Client: The target is an antibiotic biosynthesis monooxygenase from Roseobacteraceae: MQDTTQNHVMETVLFKLKDGVTTDAFLKAAEASVTYVENCSGFISRRLSGAAGTQWVETIEWASLADAEAASAGLAAAEGIGDFLAAVDETSVAMHHTQVQLSLR

The starting nanobody, numbered sequentially along the chain, is: EVQLVESGGGLVQAGGFLRLSCELRGSPLSSYIMAWFRQAPGKEREFVAGMGTEGGYVEFVKGRFTISRDNAKSTVYLQMSSLKPEDTAIYFCARIEPKGSGNWYFQYIYWGRGTQVTVSS

This is the structural model for those sequences.
Amino acid sequence: MQDTTQNHVMETVLFKLKDGVTTDAFLKAAEASVTYVENCSGFISRRLSGAAGTQWVETIEWASLADAEAASAGLAAAEGIGDFLAAVDETSVAMHHTQVQLSLR
Amino acid sequence: EVQLVESGGGLVQAGGFLRLSCELRGSPLSSYIMAWFRQAPGKEREFVAGMGTEGGYVEFVKGRFTISRDNAKSTVYLQMSSLKPEDTAIYFCARIEPKGSGNWYFQYIYWGRGTQVTVSS
Repeated sequence: MQDTTQNHVMETVLFKLKDGVTTDAFLKAAEASVTYVENCSGFISRRLSGAAGTQWVETIEWASLADAEAASAGLAAAEGIGDFLAAVDETSVAMHHTQVQLSLR
Repeated sequence: EVQLVESGGGLVQAGGFLRLSCELRGSPLSSYIMAWFRQAPGKEREFVAGMGTEGGYVEFVKGRFTISRDNAKSTVYLQMSSLKPEDTAIYFCARIEPKGSGNWYFQYIYWGRGTQVTVSS
């Protein structure tokens, strides 16, 4: 049971929205994308924070790096993801995968 | 230079089985995320299954379709079982790369030519 967190990976994505995209429109697109993400093997949790005109941060916890990598395989044609990605300024994206080393409760 | 060659499609009765193959020519398979997509007539292409370089996978036709790879043969497979008429589609193999270093939000996809699967009732 203790082994379940040892391989966990945080996927952290920093980005800005395209000009003219409102927070409300973006959050609707983010909600429409939930089905794809929740169907990916190894998905644990997702948090999305930010506001229009500022830096956005998305974090997804995955059971392993392999799970995070495999999830990327379907992004281009996944239903619900297209509107989400269309709102993102592609040139602003920075993505990191880091192993969970310390989890405090 | 880089080619994706699908094979194994065809006509099959409902409840039957097929194994699709996709050979990656010109590059080592082990370096790439590989995926299967399908497109039914008049519909958008949809994700079926994908497999990362380290053996992780995602399968959207749960319990019926299984993705696997054999890096020594440079081949990825889709094992299809309990086939239904709704599975009728052109099945495409795809090689997935990020557009920038580490940027998996935006991807280049290199498509195979597709192989037809037709499931009759």

Consultant: All structures and binding changes here are computed predictions, not laboratory measurements.

Client: Could I109L give the binder a tighter hold on the target?

Consultant: No, the predicted hold stays similar. In the binder's CDR3, I109 rests against target A76, which leucine only grazes, while framework F47 gains contact with target A77. The starting sequence remains the working design.

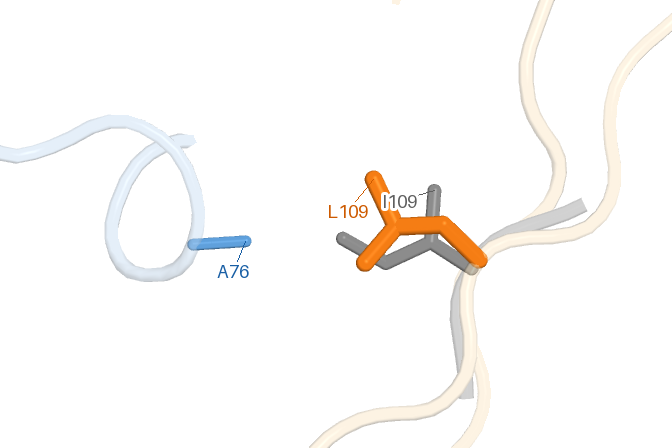
I109L beside target A76, with the old side chain gray, the new one orange and the target blue. These views use one predicted model apiece and draw its polar contacts as dashes; the description keeps to bonds found in a majority of the models.

Client: How does G102R+F106L alter the way the binder recognises the target?

Consultant: Predicted recognition worsens. In CDR3, G102 skims target M95, and F106 lies against target L85, V88, E90 and V93. The variant has no reliable placement, so I can only suspect the lost ring or the bulky arginine.

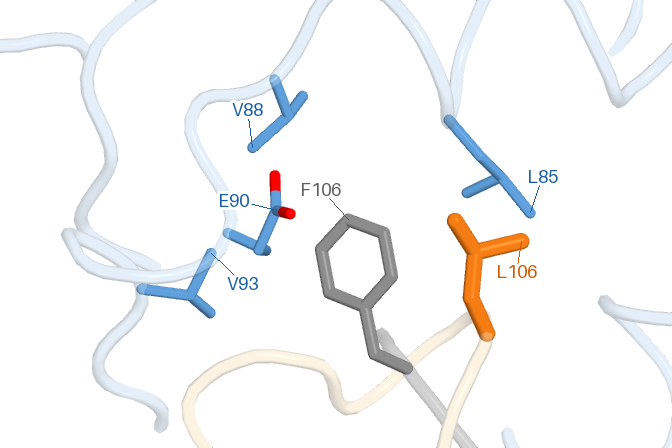
F106L with target L85, V88, E90 and V93.

Client: Is Y108I expected to increase affinity for the target?

Consultant: Yes, an increase is expected, and Y108I joins the working design. Neither tyrosine nor isoleucine at this CDR3 position touches the target consistently, so the contacts don't explain the gain.

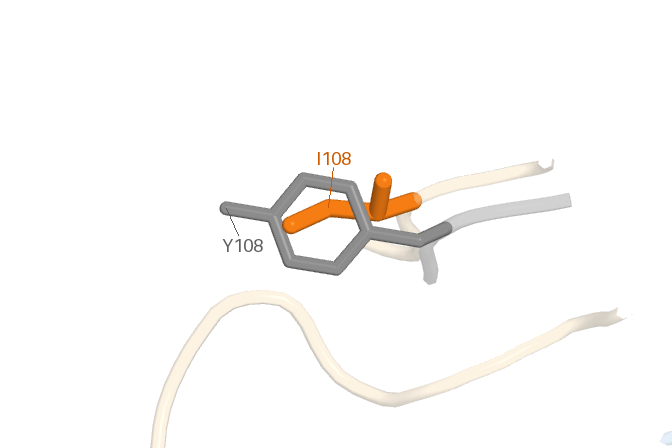
Y108I, with no target residue near enough to draw.

Client: Up, down, or flat: binding after I96S?

Consultant: Sharply down in the prediction. I96 in CDR3 only brushes target A73, yet the serine variant cannot be placed confidently. Perhaps the hydrophobic isoleucine supports the loop's shape in a way a small polar residue cannot.

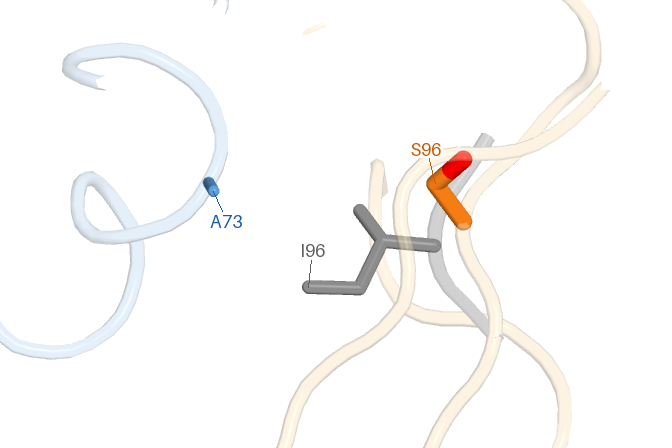
I96S laid onto the earlier design's pose, beside target A73.

Client: What would you expect I33W+G56F+F106L to do to binding strength, if anything?

Consultant: Probably weaken it greatly. I33 in CDR1 sits against target E69 and A73, and G56 in CDR2 skims target A66 and A70. Large rings may crowd that helix while F106L shrinks a hydrophobic contact, but no dependable pose emerges and the effects cannot be separated.

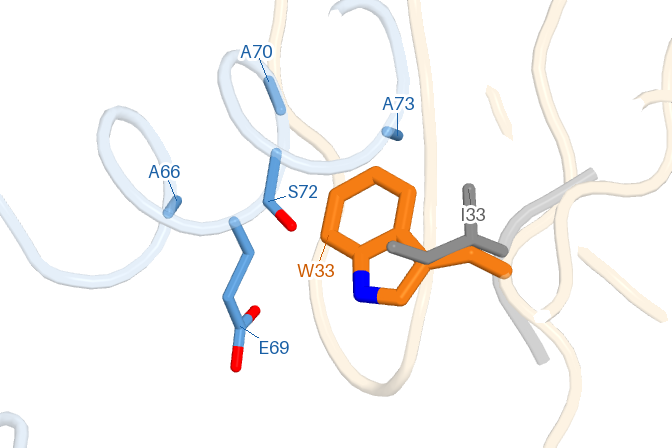
I33W with target A66, E69, A70, S72 and A73.

Client: Would G102N+F106Y be considered an affinity-maturing change?

Consultant: No, it severely erodes predicted affinity and leaves the pose uncertain. Tyrosine adds a hydroxyl to a ring lying against target L85, V88, E90 and V93, a mostly nonpolar patch. Asparagine replaces a flexible glycine near target M95. Either could be costly.

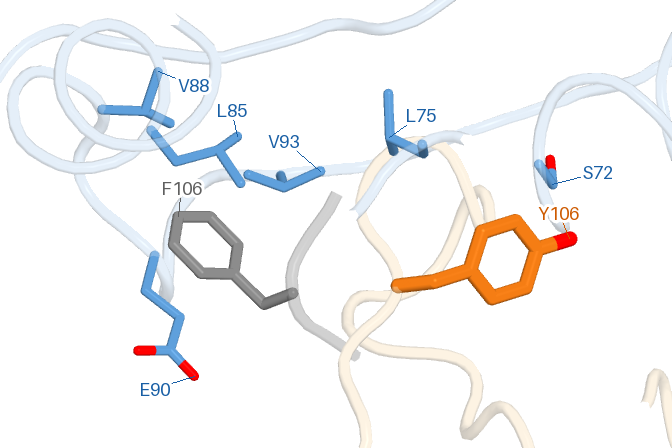
F106Y laid onto the earlier design's pose, with target S72, L75, L85, V88, E90 and V93.

Client: Could E54R+Y105F tighten the binder's hold?

Consultant: Yes, a much tighter hold is predicted, and both enter the working design. In CDR2, R54 keeps the contact with target A66 and the backbone hydrogen bond to target E69, adding packing against target L65 and E69 and a salt bridge to the latter. Replacing a like charge with an opposite one plausibly helps.

In CDR3, F105 gives up tyrosine's hydrogen bond to target E58 and contacts with F15 and V93, but stays among target V13, F84, L85 and M95. Binder F47, V58 and F60 also gain contact with target Y36, C40 and N39, respectively. Neither substitution can take sole credit.

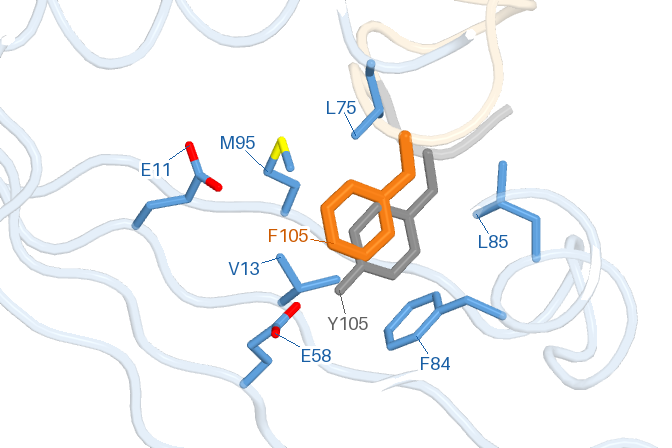
Y105F with target E11, V13, E58, L75, F84, L85 and M95.

Client: How does R54Y+F106W alter recognition?

Consultant: Modelled recognition worsens greatly, with no trustworthy pose. Tyrosine cannot supply arginine's salt bridge to target E69, and tryptophan may be too large for phenylalanine's place against target L85, V88 and E90.

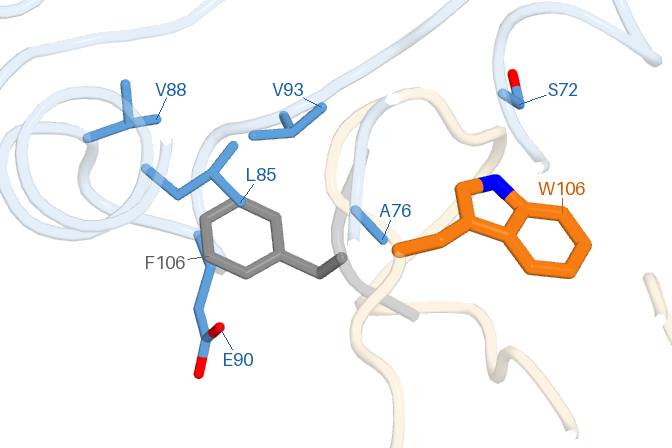
F106W with target S72, A76, L85, V88, E90 and V93.

Client: Is S101R expected to increase affinity?

Consultant: No; no real change is expected. Neither side chain at this CDR3 position makes lasting contact with the target, so the added charge apparently finds no partner. The working design keeps serine.

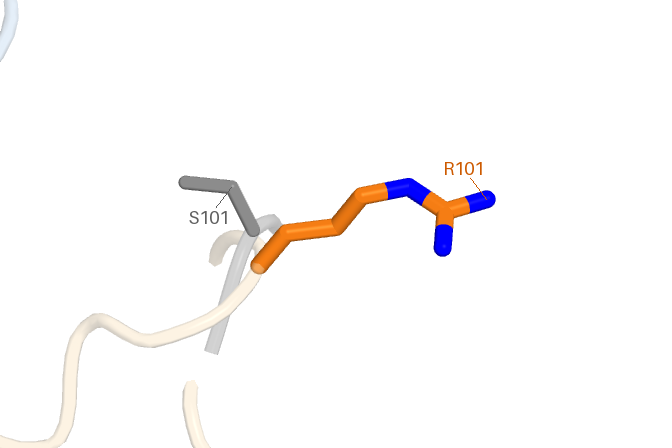
S101R, with no target residue close enough to show.

Client: Up, down, or flat after G50D?

Consultant: Predicted binding goes far down. G50 in CDR2 lightly touches target A73, and the variant has no convincing placement. A charged carboxylate probably lacks both room and a partner beside this alanine-rich helix.

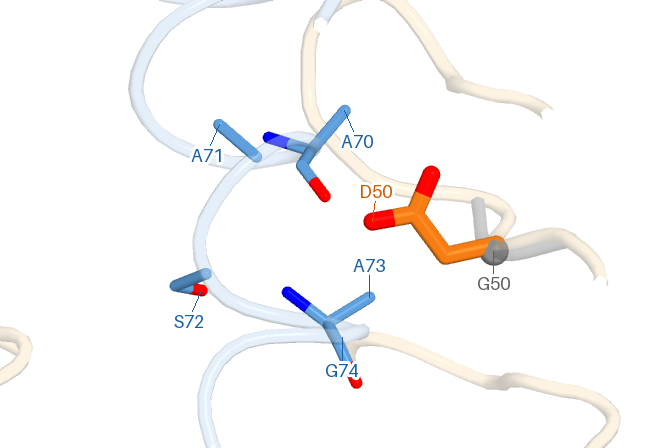
G50D laid onto the earlier design's pose, with target A70, A71, S72, A73 and G74.

Client: What would you expect G50I+F106K to do to binding strength?

Consultant: Probably weaken it a great deal. Binder I50 reaches target A70 and A73, but K106 loses phenylalanine's contacts with target L85, V88 and E90. The pose shifts: binder Y57 gains a backbone hydrogen bond with target S41, while framework F37 leaves target A77 and F47 trades target Y36 and A73 for A77. The new contacts apparently cannot repay the losses.

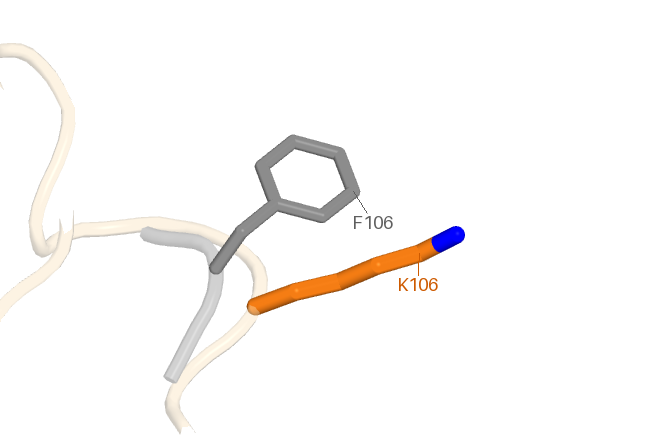
F106K, with the old binder laid onto the new pose and no target residue near enough to draw.

Client: Would F105A+I109F count as affinity maturation?

Consultant: No, computed affinity erodes badly, and the pose is unresolved. Alanine likely leaves a hollow where the binder's ring meets target V13, F84, L85 and M95. Added bulk at binder position 109, which only grazes target A76, may also contribute.

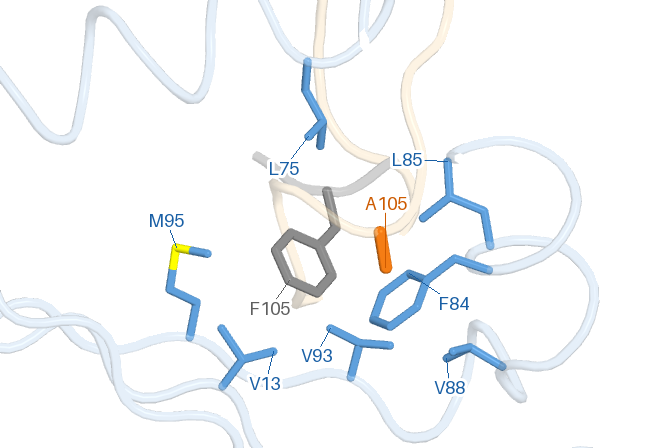
F105A with target V13, L75, F84, L85, V88, V93 and M95.

Client: Could Y57I+F105S give a tighter hold?

Consultant: No, a far looser hold is predicted. In CDR2, position 57 goes from skimming target S41 and A70 to a backbone hydrogen bond with S41. But binder S105 merely brushes target L85 and E90, and binder K99 loses its salt bridge to E90. Losing the ring's hydrophobic packing is a likely cause, though not isolated.

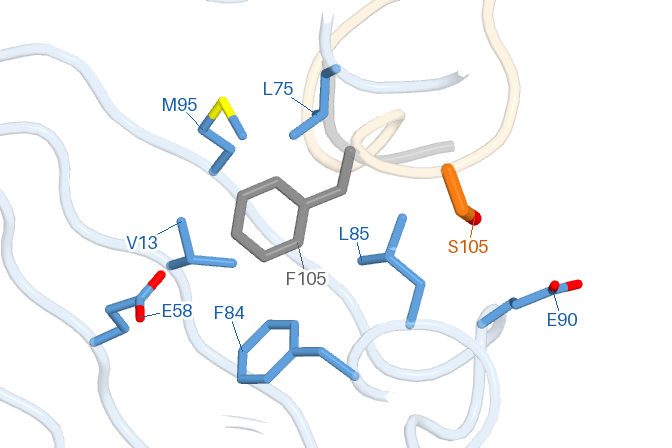
F105S with target V13, E58, L75, F84, L85, E90 and M95.

Client: How does W104Q alter recognition?

Consultant: Predicted recognition is essentially unchanged. W104 in CDR3 lies against target A68, E69, S72, M95 and H97, whereas glutamine only grazes target S72, L75 and M95. Broad contact apparently need not mean an essential residue. The working design retains tryptophan.

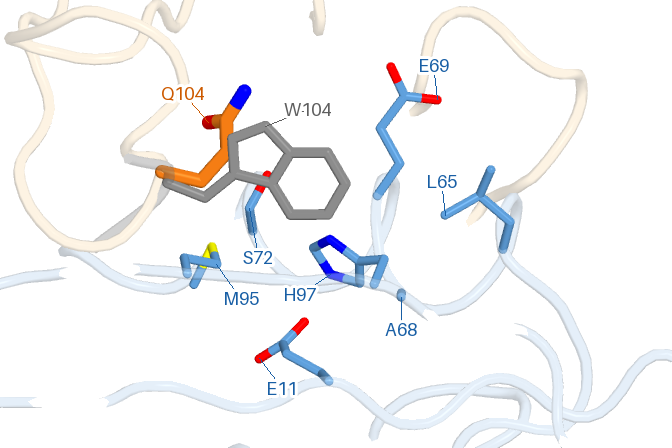
W104Q with target E11, L65, A68, E69, S72, M95 and H97.

Client: Is S31L+Y57K+F105W expected to increase affinity?

Consultant: Yes, an increase is expected, and all three join the working design. Binder W105 keeps the contacts with target V13, F84, L85 and M95 and adds F15, E58 and V88. Position 31 in CDR1 still makes no stable contact, and K57, like tyrosine, only skims target S41 and A70. Better filling of the pocket is a plausible explanation, although tryptophan is not tried alone.

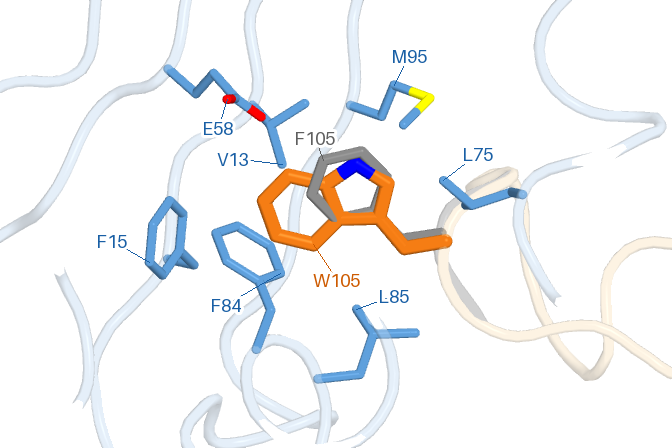
F105W with target V13, F15, E58, L75, F84, L85 and M95.

Client: Up, down, or flat: binding after G52S?

Consultant: Down, by prediction. In CDR2, serine presses against target E69 and A70, which glycine only brushes. Binder T53 loses its hydrogen bonds to E69, and binder I33 loses its packing there, though R54 regains some. Even a small side chain seems to disturb this arrangement.

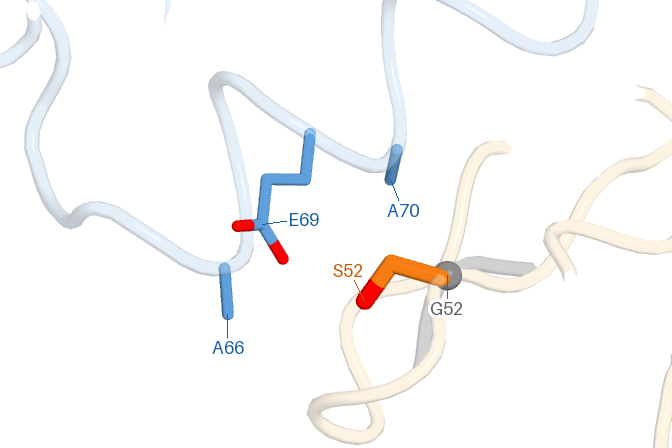
G52S with target A66, E69 and A70.

Client: What would you expect G52N+T53S+N103S to do to binding strength?

Consultant: Probably weaken it severely. Binder N52 gains a hydrogen bond to the backbone of target E69, but S53 loses threonine's hydrogen bonds and packing there. In CDR3, S103 keeps target M95 but loses V93, and framework F37 and F47 leave target A77 and Y36, respectively. The disruption around E69 echoes G52S, though the blame may be shared.

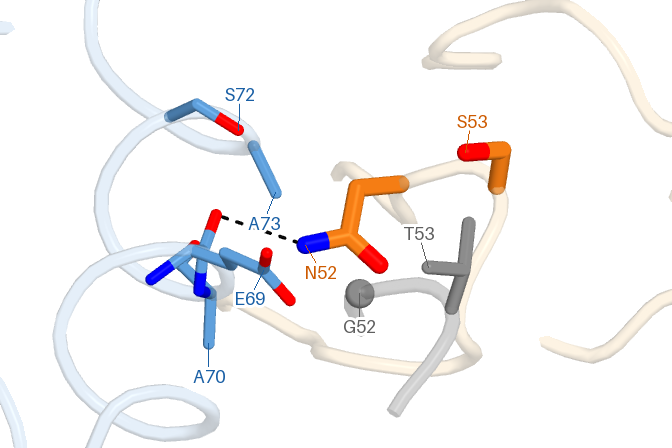
G52N+T53S with target E69, A70, S72 and A73.

Client: Which design is best overall?

Consultant: The one carrying S31L+E54R+Y57K+Y105W+Y108I, which has a confidently modelled interface and is predicted to bind far better than the start: EVQLVESGGGLVQAGGFLRLSCELRGSPLSLYIMAWFRQAPGKEREFVAGMGTRGGKVEFVKGRFTISRDNAKSTVYLQMSSLKPEDTAIYFCARIEPKGSGNWWFQIIYWGRGTQVTVSS

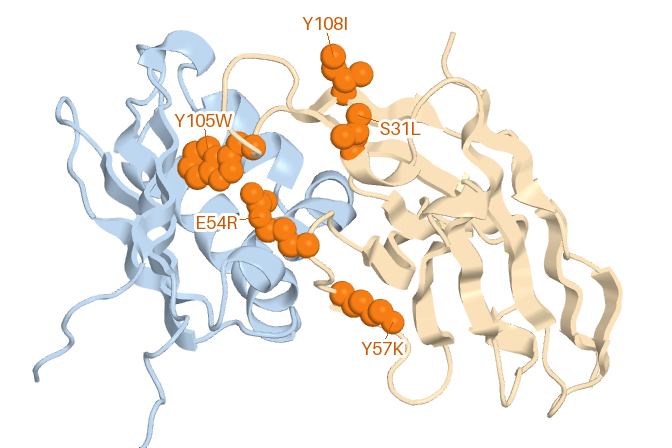
The whole final complex, with the target pale blue, the binder pale orange and side chains that differ from the start as orange spheres.

Client: What does this target want from a binder?

Consultant: The predictions favor a large aromatic at binder position 105, tryptophan in the best design, in the pocket lined by target V13, F15, F84, L85 and M95. They also favor keeping binder F106 against target L85 and V88: every variant replacing it fares worse, though each carries other substitutions. Around target E69, they favor a positive R54, a hydrogen-bonding T53 and glycine at 52 in the binder.

The best design also retains binder I33, F37 and F47 along the target's alanine-rich helix, K99 paired with target E90, and Q107 bonded to the backbone of target S72. Binder positions 101, 104 and 109 tolerate the single substitutions tried. The predictions argue against small residues at binder position 105, serine in place of I96, and added side chains at G50 or G52, where the helix appears to leave little room.